Designing a minibinder against CDAN1-interacting nuclease 1

The target is CDAN1-interacting nuclease 1: MALPLAKYKRIISVIKNSTSRECLTDILKLYPGVTYNTLVSIYSQEYQKKIKKEFHRHHSPDMMERYYQRYLTLSNQDFQESILQLIANEVDLSAFLLARIVVERHLAHLHHNGNSPPRTTISNAMKDITLLQNDRLAREVEQCILNDANYGPLIENVKHSTGLEYEYILREKLNNLTLAFLDENDMRLQGYDKTPDIKLEVPIAVNGNIVNWIESKASFGDEHSHATYMKDQYYSYLNRFGPGMVIYWFGFIKELNFDEQPGILIVDSFPLEIITLKACTDHDCN

The starting minibinder is: MKKFPLKPVDAYLDRLYKKARLDDGTIDFTKVANMILKRIKKLRKRLEEDDDSDDLQEQIAFSIYSAHALHKIFYEILKKQLQ

Modelled complex:
């Protein structure tokens, strides 16, 4: 959907005042025109922003050691439920990130004389929990990784797989229309280092806009993400291939189309009505 | 991208236009573009079977360049149709 900025801000306000994903059910009741997939994408983006803003607070030496010492205290008392999940809830932090902090401090005390280990050492211990040399900590870390719905490598894998699925859907729609196109692999064989998902060999028109390339984003198009993609990707495509189209499959802020960014059309789905170049006379082919 | 002289490219495209001509004398541009893409796929398949063939690599490069030349033609025609 093309979500008006004012409605987006109201949704963001509800998300920011919530401690869990359960707020999404309430938002669906308040805004029944907004899909669940759109809300999940918006929530995920806000969660990432929150993590970035609060990262330094949770990773100060004093706070990290405080979380570790609380883990040790409860572990020594034979606390029966997940200690890492408990602490993560208490401090309003991702269970994955809380687990990573405790792993860092555990390894610091185990092998590094209290000093933080290299980042790769921590990452390896998160992947191979036998390196922790503690059965309870290993079990709890594994549960935090598997059960964190908001942050961590499993969530990144789901985002990546979702992106591949929508790129497949895009190619199927182009194939069903028998359009001539190159995919990313075809273009990389030509030596391009930045490529759109699709380059059309026969351009199309959508709502009076010429489209030479198509980019698929399995995410909501908010102002920050769109500005980043403009700088890192879309301007390059515009300069190299001409005007094009971006699909934010889970919606976008309606006002992004008002920013006078000529040559980049923003939509929320594959267009129902397109103008194709099907036939011409020999004079028109010159 | 490797460039090629205009005459061979135009001759190639003219042959494709003849093959893509409809009963009313107009040319199906989608068919023209798909014929080029199909040829590129066939040539790449043959290159997998005959590693290091300079001739096949040259034919692939020529076909890619011809597709880019055709794209420029299609872009200008579509621009005129929107005016």
């Amino acid at each position: 959907m093309a979500l008006p900025l004012a409605k987006y801000k109201r949704i963001i306000s509800v998300i920011k005042n919530s401690t869990s994903r359960e707020c999404l059910t309430d938002i669906l009741k308040l805004y029944p025109g907004v899909t669940y997939n759109t809300l999940v994408s918006i929530y995920s983006q806000e969660y990432q922003k929150k993590i970035k803003k609060e990262f330094h607070r949770h990773h100060s030496p004093d706070m990290m050691e405080r979380y570790y010492q609380r883990y040790l205290t409860l572990s020594n008392q034979d606390f029966q439920e997940s200690i890492l999940q408990l602490i993560a809830n208490e401090v309003d932090l991702s269970a994955f990130l809380l687990a990573r902090i405790v792993v860092e401090r555990h390894l610091a005390h185990l092998h590094h004389n209290g000093n933080s280990p290299p980042r790769t050492t921590i990452s390896n211990a998160m992947k191979d929990i036998t390196l922790l040399q503690n059965d309870r900590l290993a079990r709890e870390v594994e549960q935090c990784i598997l059960n964190d719905a908001n942050y961590g490598p499993l969530i990144e894998n789901v985002k990546h797989s979702t992106g591949l699925e929508y790129e497949y859907i895009l190619r199927e729609k182009l194939n069903n229309l028998t359009l001539a196109f190159l995919d990313e692999n075809d273009m990389r064989l030509q030596g391009y280092d930045k490529t759109p998902d699709i380059k059309l060999e026969v351009p199309i028109a959508v709502n009076g806009n010429i489209v030479n390339w198509i980019e698929s984003k399995a995410s909501f198009g908010d102002e920050h993400s769109h500005a980043t993609y403009m700088k890192d990707q879309y301007y390059s495509y515009l300069n190299r291939f001409g005007p094009g189209m971006v699909i934010y499959w889970f919606g976008f802020i309606k006002e992004l189309n008002f920013d006078e960014q000529p040559g980049i059309l923003i939509v929320d789905s594959f267009p129902l009505e397109i103008i194709t170049l099907k036939a011409c006379t020999d004079h028109d082919c010159n | 991208m490797k460039k090629f002289p205009l005459k061979p490219v135009d001759a190639y495209l003219d042959r494709l236009y003849k093959k893509a001509r409809l009963d009313d004398g107009t040319i199906d541009f989608t068919k023209v573009a798909n014929m080029i893409l199909k040829r590129i796929k066939k040539l790449r398949k043959r290159l997998e079977e005959d590693d290091d063939s300079d001739d096949l690599q040259e034919q692939i490069a020529f076909s890619i360049y011809s597709a880019h030349a055709l794209h420029k033609i299609f872009y200008e025609i579509l621009k005129k149709q929107l005016q």

All structures and binding outcomes here are computed predictions rather than measurements.

Q: Does mutating aspartate 28 to alanine, in a binder loop, improve, impair or maintain binding?

A: It likely impairs predicted binding, so the starting design remains our template, the best design so far. Asp28 only grazes target Lys278 and Ala279, yet the alanine variant cannot be placed reliably on the target. Such light contacts do not explain the loss; perhaps aspartate helps shape its own loop.

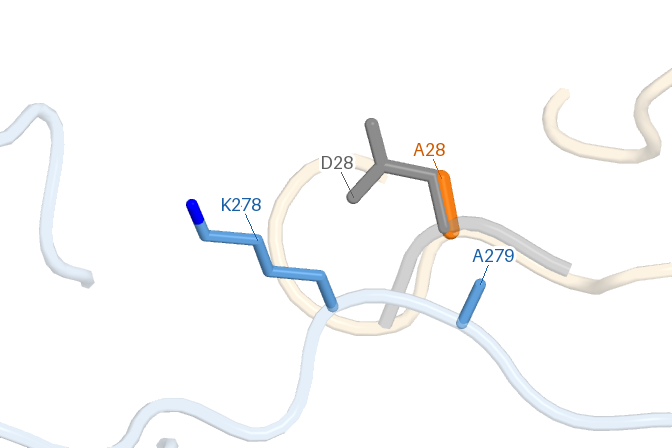
Aspartate 28 to alanine, overlaid on the template's pose near target Lys278 and Ala279, with the old side chain gray, the new one orange and target residues blue. Throughout, dashed lines are the polar contacts of just the one model drawn; the text follows the consensus of the predictions, so the two can differ.

Q: Does changing leucine 78 to phenylalanine, in the binder's third helix, affect binding?

A: It seems to: predicted binding weakens. Leu78 rests against a hydrophobic patch of target Pro203, Ile204, Ala205 and Ile210, and the variant has no dependable pose. Phenylalanine is also hydrophobic, so its larger, rigid ring may be the problem.

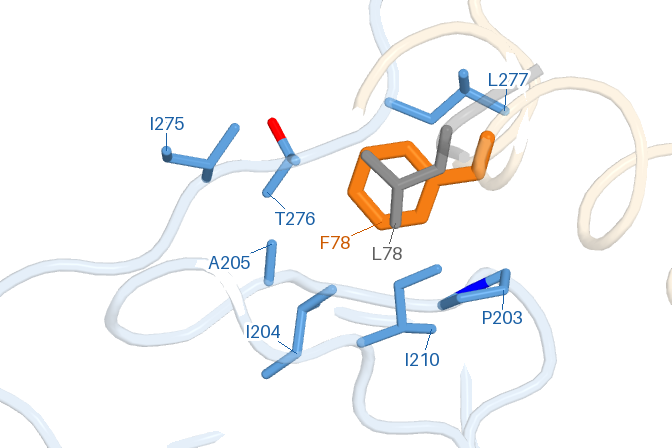
Leucine 78 to phenylalanine, with target Pro203, Ile204, Ala205, Ile210 and Leu277.

Q: Does phenylalanine 29 to tyrosine, in the binder's second helix, favour or disfavour binding?

A: It is predicted to disfavour binding. Phe29 nestles against target Leu277, Cys280 and Cys285, while its backbone hydrogen-bonds to that of Lys278. With tyrosine the binder's placement becomes uncertain, possibly because the added hydroxyl lacks room or a partner in these nonpolar surroundings.

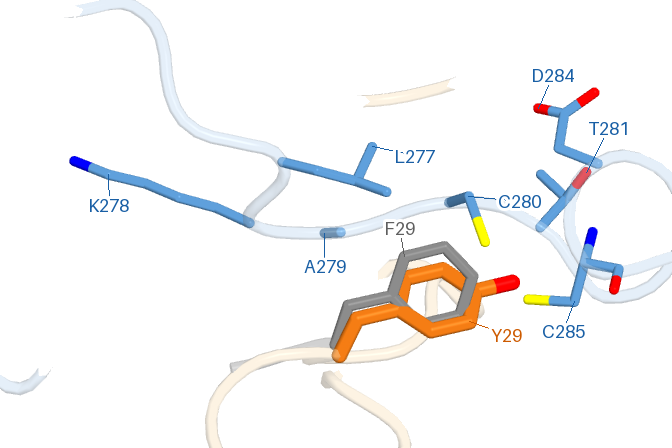
Phenylalanine 29 to tyrosine, overlaid on the template's pose beside target Leu277, Lys278, Cys280 and Cys285.

Q: What would you expect from threonine 26 to glutamate, in the binder's loop?

A: Predicted binding is impaired. Thr26 lies against target Ala279 and Cys280, and the variant finds no convincing position. A longer, charged side chain may be a poor match for these small, uncharged neighbours.

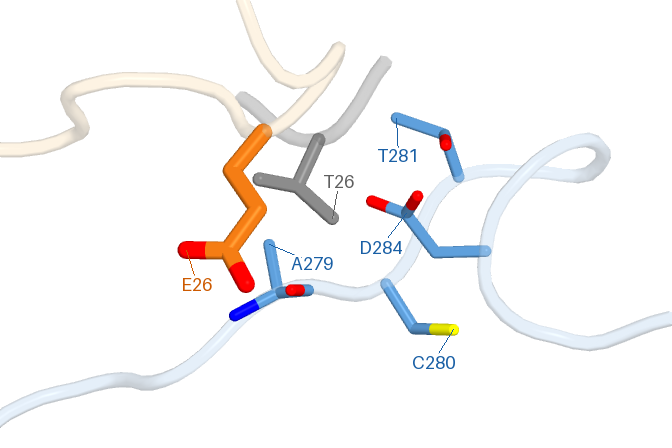
Threonine 26 to glutamate, with target Ala279, Cys280, Thr281 and Asp284.

Q: Does leucine 78 to isoleucine, in the third helix, change how the binder holds the target?

A: It appears to: modelled binding weakens. Leucine's fit against target Pro203, Ile204, Ala205 and Ile210 gives way to an uncertain pose. Isoleucine is the same size but branches nearer the backbone. Taken with the phenylalanine variant, this suggests that the patch selects for shape as well as hydrophobicity.

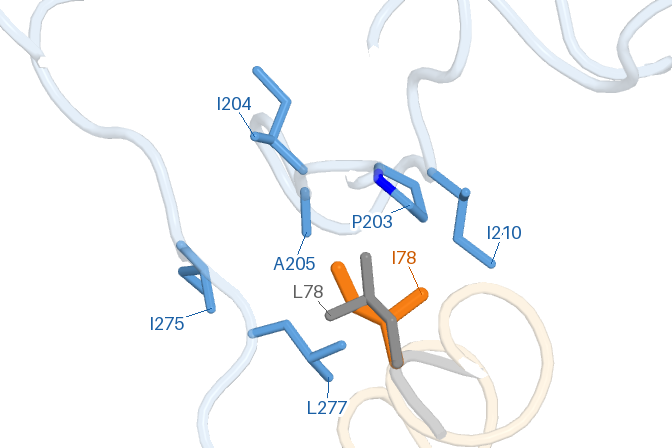
Leucine 78 to isoleucine, with target Pro203, Ile204, Ala205 and Ile210.

Q: Is binding favoured or disfavoured by leucine 37 to alanine, in the binder's second helix?

A: Neither, as predicted binding stays about the same, and the template keeps leucine. Leu37 covers target Ala180, Leu182 and Glu201, whereas alanine just brushes Glu201. Binder Asn34 also loses target Ala180, but binder Ala33 settles against Glu201 and binder Lys41 gains a salt bridge to target Asp186. These gains may offset the lost packing.

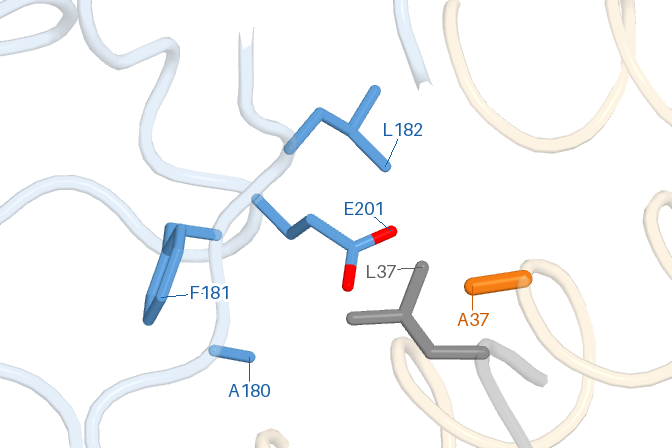
Leucine 37 to alanine, with target Ala180, Phe181, Leu182 and Glu201.

Q: Will alanine 33 to glutamine, in the binder's second helix, improve, impair or maintain binding?

A: It is predicted to impair binding severely. Ala33 sits at the edge of contact with target Ala180, Glu201 and Val202, and no reliable complex emerges with glutamine. The gap may simply be too narrow for a long polar side chain.

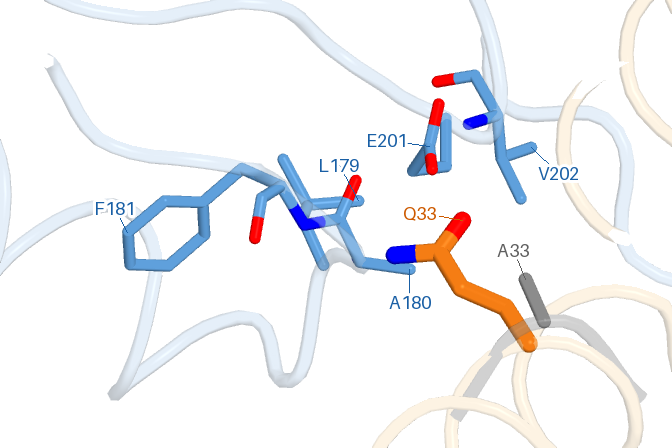
Alanine 33 to glutamine, overlaid on the template's pose near target Ala180, Glu201 and Val202.

Q: Does isoleucine 27 to aspartate, in the binder's loop, make a difference?

A: It seems to: computed binding weakens sharply. Ile27 shares a backbone hydrogen bond with target Cys280 and leans on Asp282 and Cys285, while the variant's position is unresolved. Aspartate offers less nonpolar surface, and its negative charge may repel target Asp282.

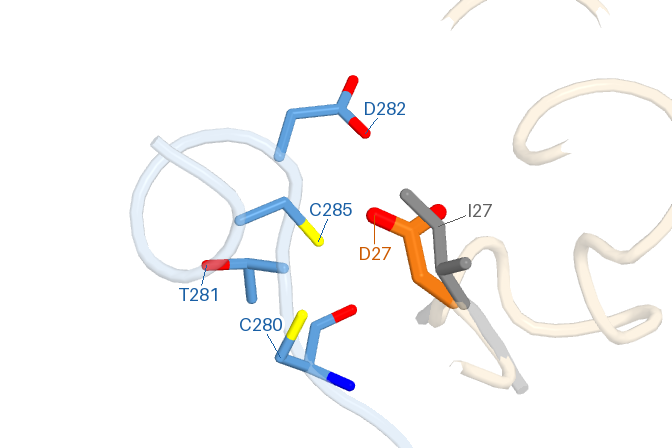
Isoleucine 27 to aspartate, overlaid on the template's pose beside target Cys280, Asp282 and Cys285.

Q: Does histidine 71 to valine, in the binder's third helix, work for or against binding?

A: Strongly against, in the prediction. His71 hydrogen-bonds to target Asn212 and to the backbone of Leu200 and Glu201, and it touches Pro203. Valine's short side chain cannot form hydrogen bonds, which probably explains why this variant has no trustworthy pose.

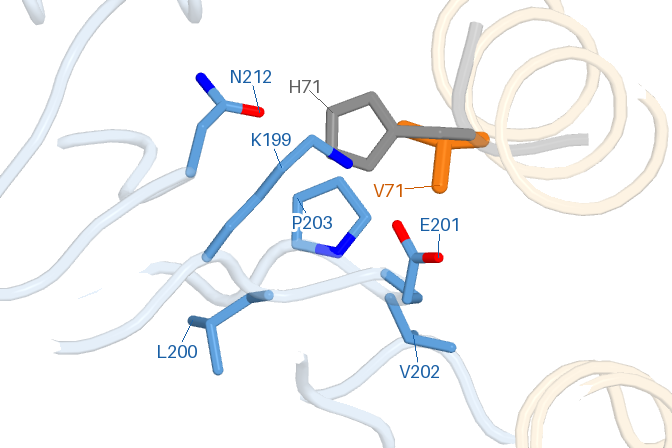
Histidine 71 to valine, overlaid on the template's pose among target Leu200, Glu201, Pro203 and Asn212.

Q: What is your estimate for isoleucine 77 to leucine, in the binder's third helix?

A: Predicted binding improves, and this variant becomes the template. Ile77 contacts target Leu277 and Cys285, while leucine keeps only Leu277. Elsewhere, binder Gln81 gains a hydrogen bond to the backbone of target Thr276 and contact with Lys278, and binder Lys41 forms a salt bridge with target Asp186. Binder Asn34 and Leu78 lose target Ala180 and Ala205, respectively. The benefit may come from the helices settling differently rather than from leucine's own contacts.

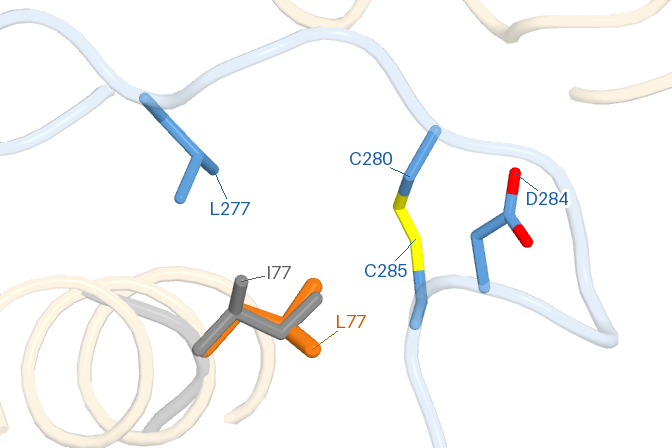
Isoleucine 77 to leucine, with target Leu277, Cys280, Asp284 and Cys285.

Q: Does threonine 30 to asparagine, in the binder's second helix, affect binding?

A: It seems to: predicted binding improves greatly, and the mutation joins Leu77 in the template. Thr30 only skims target Thr178, Ala180 and Val202. Asparagine fits against Leu179 and Val202 and hydrogen-bonds to the backbone of Ala180, so its amide plausibly reaches a partner that threonine cannot. Binder Asn34 regains target Ala180, although the binder's Lys41 salt bridge and Ile27's backbone bond to target Cys280 disappear.

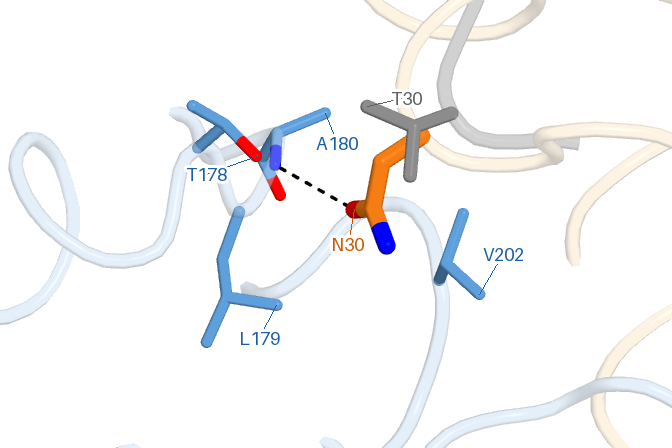
Threonine 30 to asparagine, with target Thr178, Leu179, Ala180 and Val202.

Q: Does phenylalanine 74 to serine, in the binder's third helix, favour or disfavour binding?

A: It favours modelled binding, and the template takes on Ser74. Phe74 spans target Val202, Pro203 and Leu277, whereas serine meets only Val202. New contacts appear, however, from binder Tyr17 to target Thr281, binder Ile27 to target Cys280, and binder Tyr75 to target Pro203. Removing the bulky ring may let other parts of the binder sit closer.

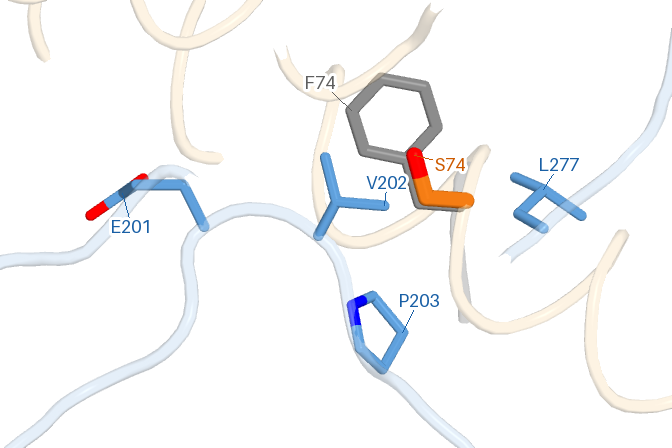
Phenylalanine 74 to serine, with target Glu201, Val202, Pro203 and Leu277.

Q: Should leucine 82 to phenylalanine, near the end of the binder's third helix, improve, impair or maintain binding?

A: It likely maintains predicted binding, and the template is unchanged. Both side chains lie on target Ala205, Ile210 and Ile275, a hydrophobic surface that seems to accept either shape. Binder Arg21 gains a salt bridge to target Asp284, Leu22 a contact with target Lys278, and Asn34 a hydrogen bond to the backbone of target Thr178. In exchange, binder Ile27 loses target Cys280 and Gln81 loses its bond to target Thr276, perhaps cancelling the gains.

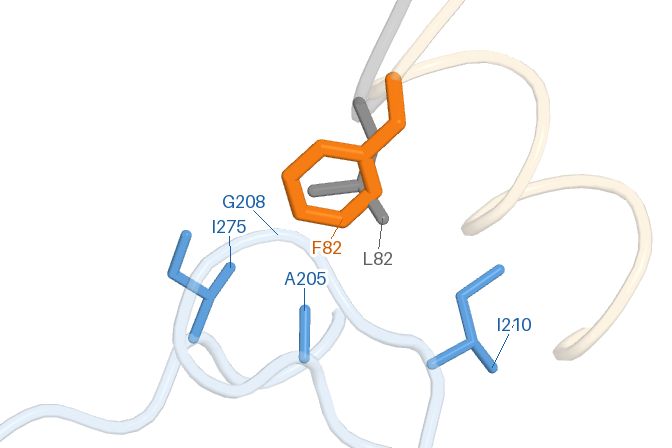
Leucine 82 to phenylalanine, with target Ala205, Gly208, Ile210 and Ile275.

Q: Does leucine 78 to asparagine, in the binder's third helix, alter binding?

A: It appears to: computed binding is far weaker. In this template Leu78 touches target Pro203, Ile204, Ile210 and Leu277, and with asparagine the binder cannot be placed with any certainty. Burying a polar amide among these side chains is probably costly, so leucine stays.

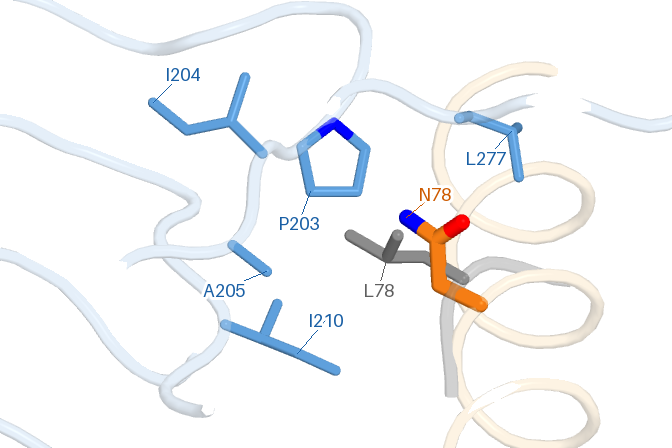
Leucine 78 to asparagine, overlaid on the template's pose beside target Pro203, Ile204, Ile210 and Leu277.

Q: Does isoleucine 64 to tyrosine, in the binder's third helix, help or hinder binding?

A: It is predicted to do neither, and the template keeps isoleucine. Either residue rests on target Gln190. The ring and hydroxyl find no new partner, which suggests spare room with little to gain from filling it.

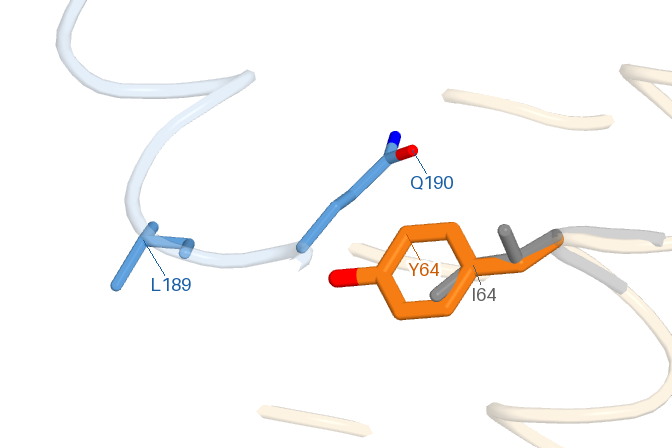
Isoleucine 64 to tyrosine, with target Leu189 and Gln190.

The best design in the series combines isoleucine 77 to leucine, threonine 30 to asparagine and phenylalanine 74 to serine. Its interface is confidently modelled, and its predicted binding is far better than that of the start.

Its sequence is: MKKFPLKPVDAYLDRLYKKARLDDGTIDFNKVANMILKRIKKLRKRLEEDDDSDDLQEQIAFSIYSAHALHKISYELLKKQLQ

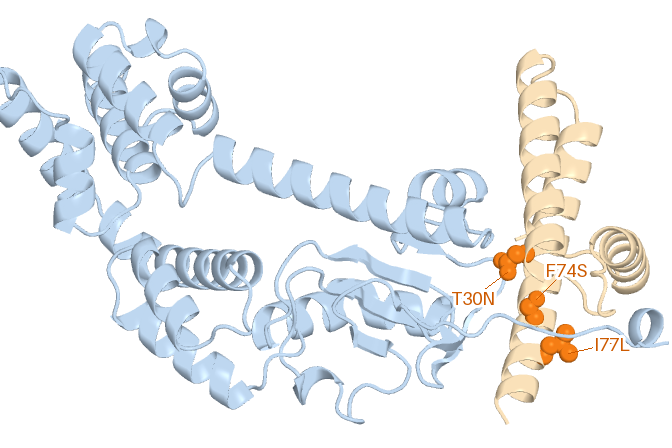
The whole final complex, with the target pale blue, the binder pale orange and the side chains that differ from the start as orange spheres.

What, then, does this target want? The predictions favour well-fitted hydrophobic side chains over the target's Val202 to Ala205, Ile210, Ile275 and Leu277. The binder supplies Phe29, Tyr75, Leu77, Leu78 and Leu82. Position 78 prefers leucine to every alternative tried, and 77 prefers it to isoleucine, while 82 also accepts phenylalanine. Amid these residues, a small serine at 74 does better than phenylalanine.

The predictions also favour polar side chains that can reach hydrogen-bond partners: binder Asn30 to the backbone of target Ala180, and binder His71 to target Asn212. Binder Arg44, His68 and Gln81 add further hydrogen bonds, though no variant tests them. In the binder's loop, Thr26 and Ile27 suit the target stretch from Ala279 to Thr281, and Asp28 is worth keeping. Binder positions 37 and 64 tolerate the mutations tried.

On the same predicted evidence, a binder should avoid negative charge at 26 or 27, an added hydroxyl at 29, a long side chain such as glutamine at 33, loss of hydrogen bonding at 71, and a polar, aromatic or differently branched residue at 78.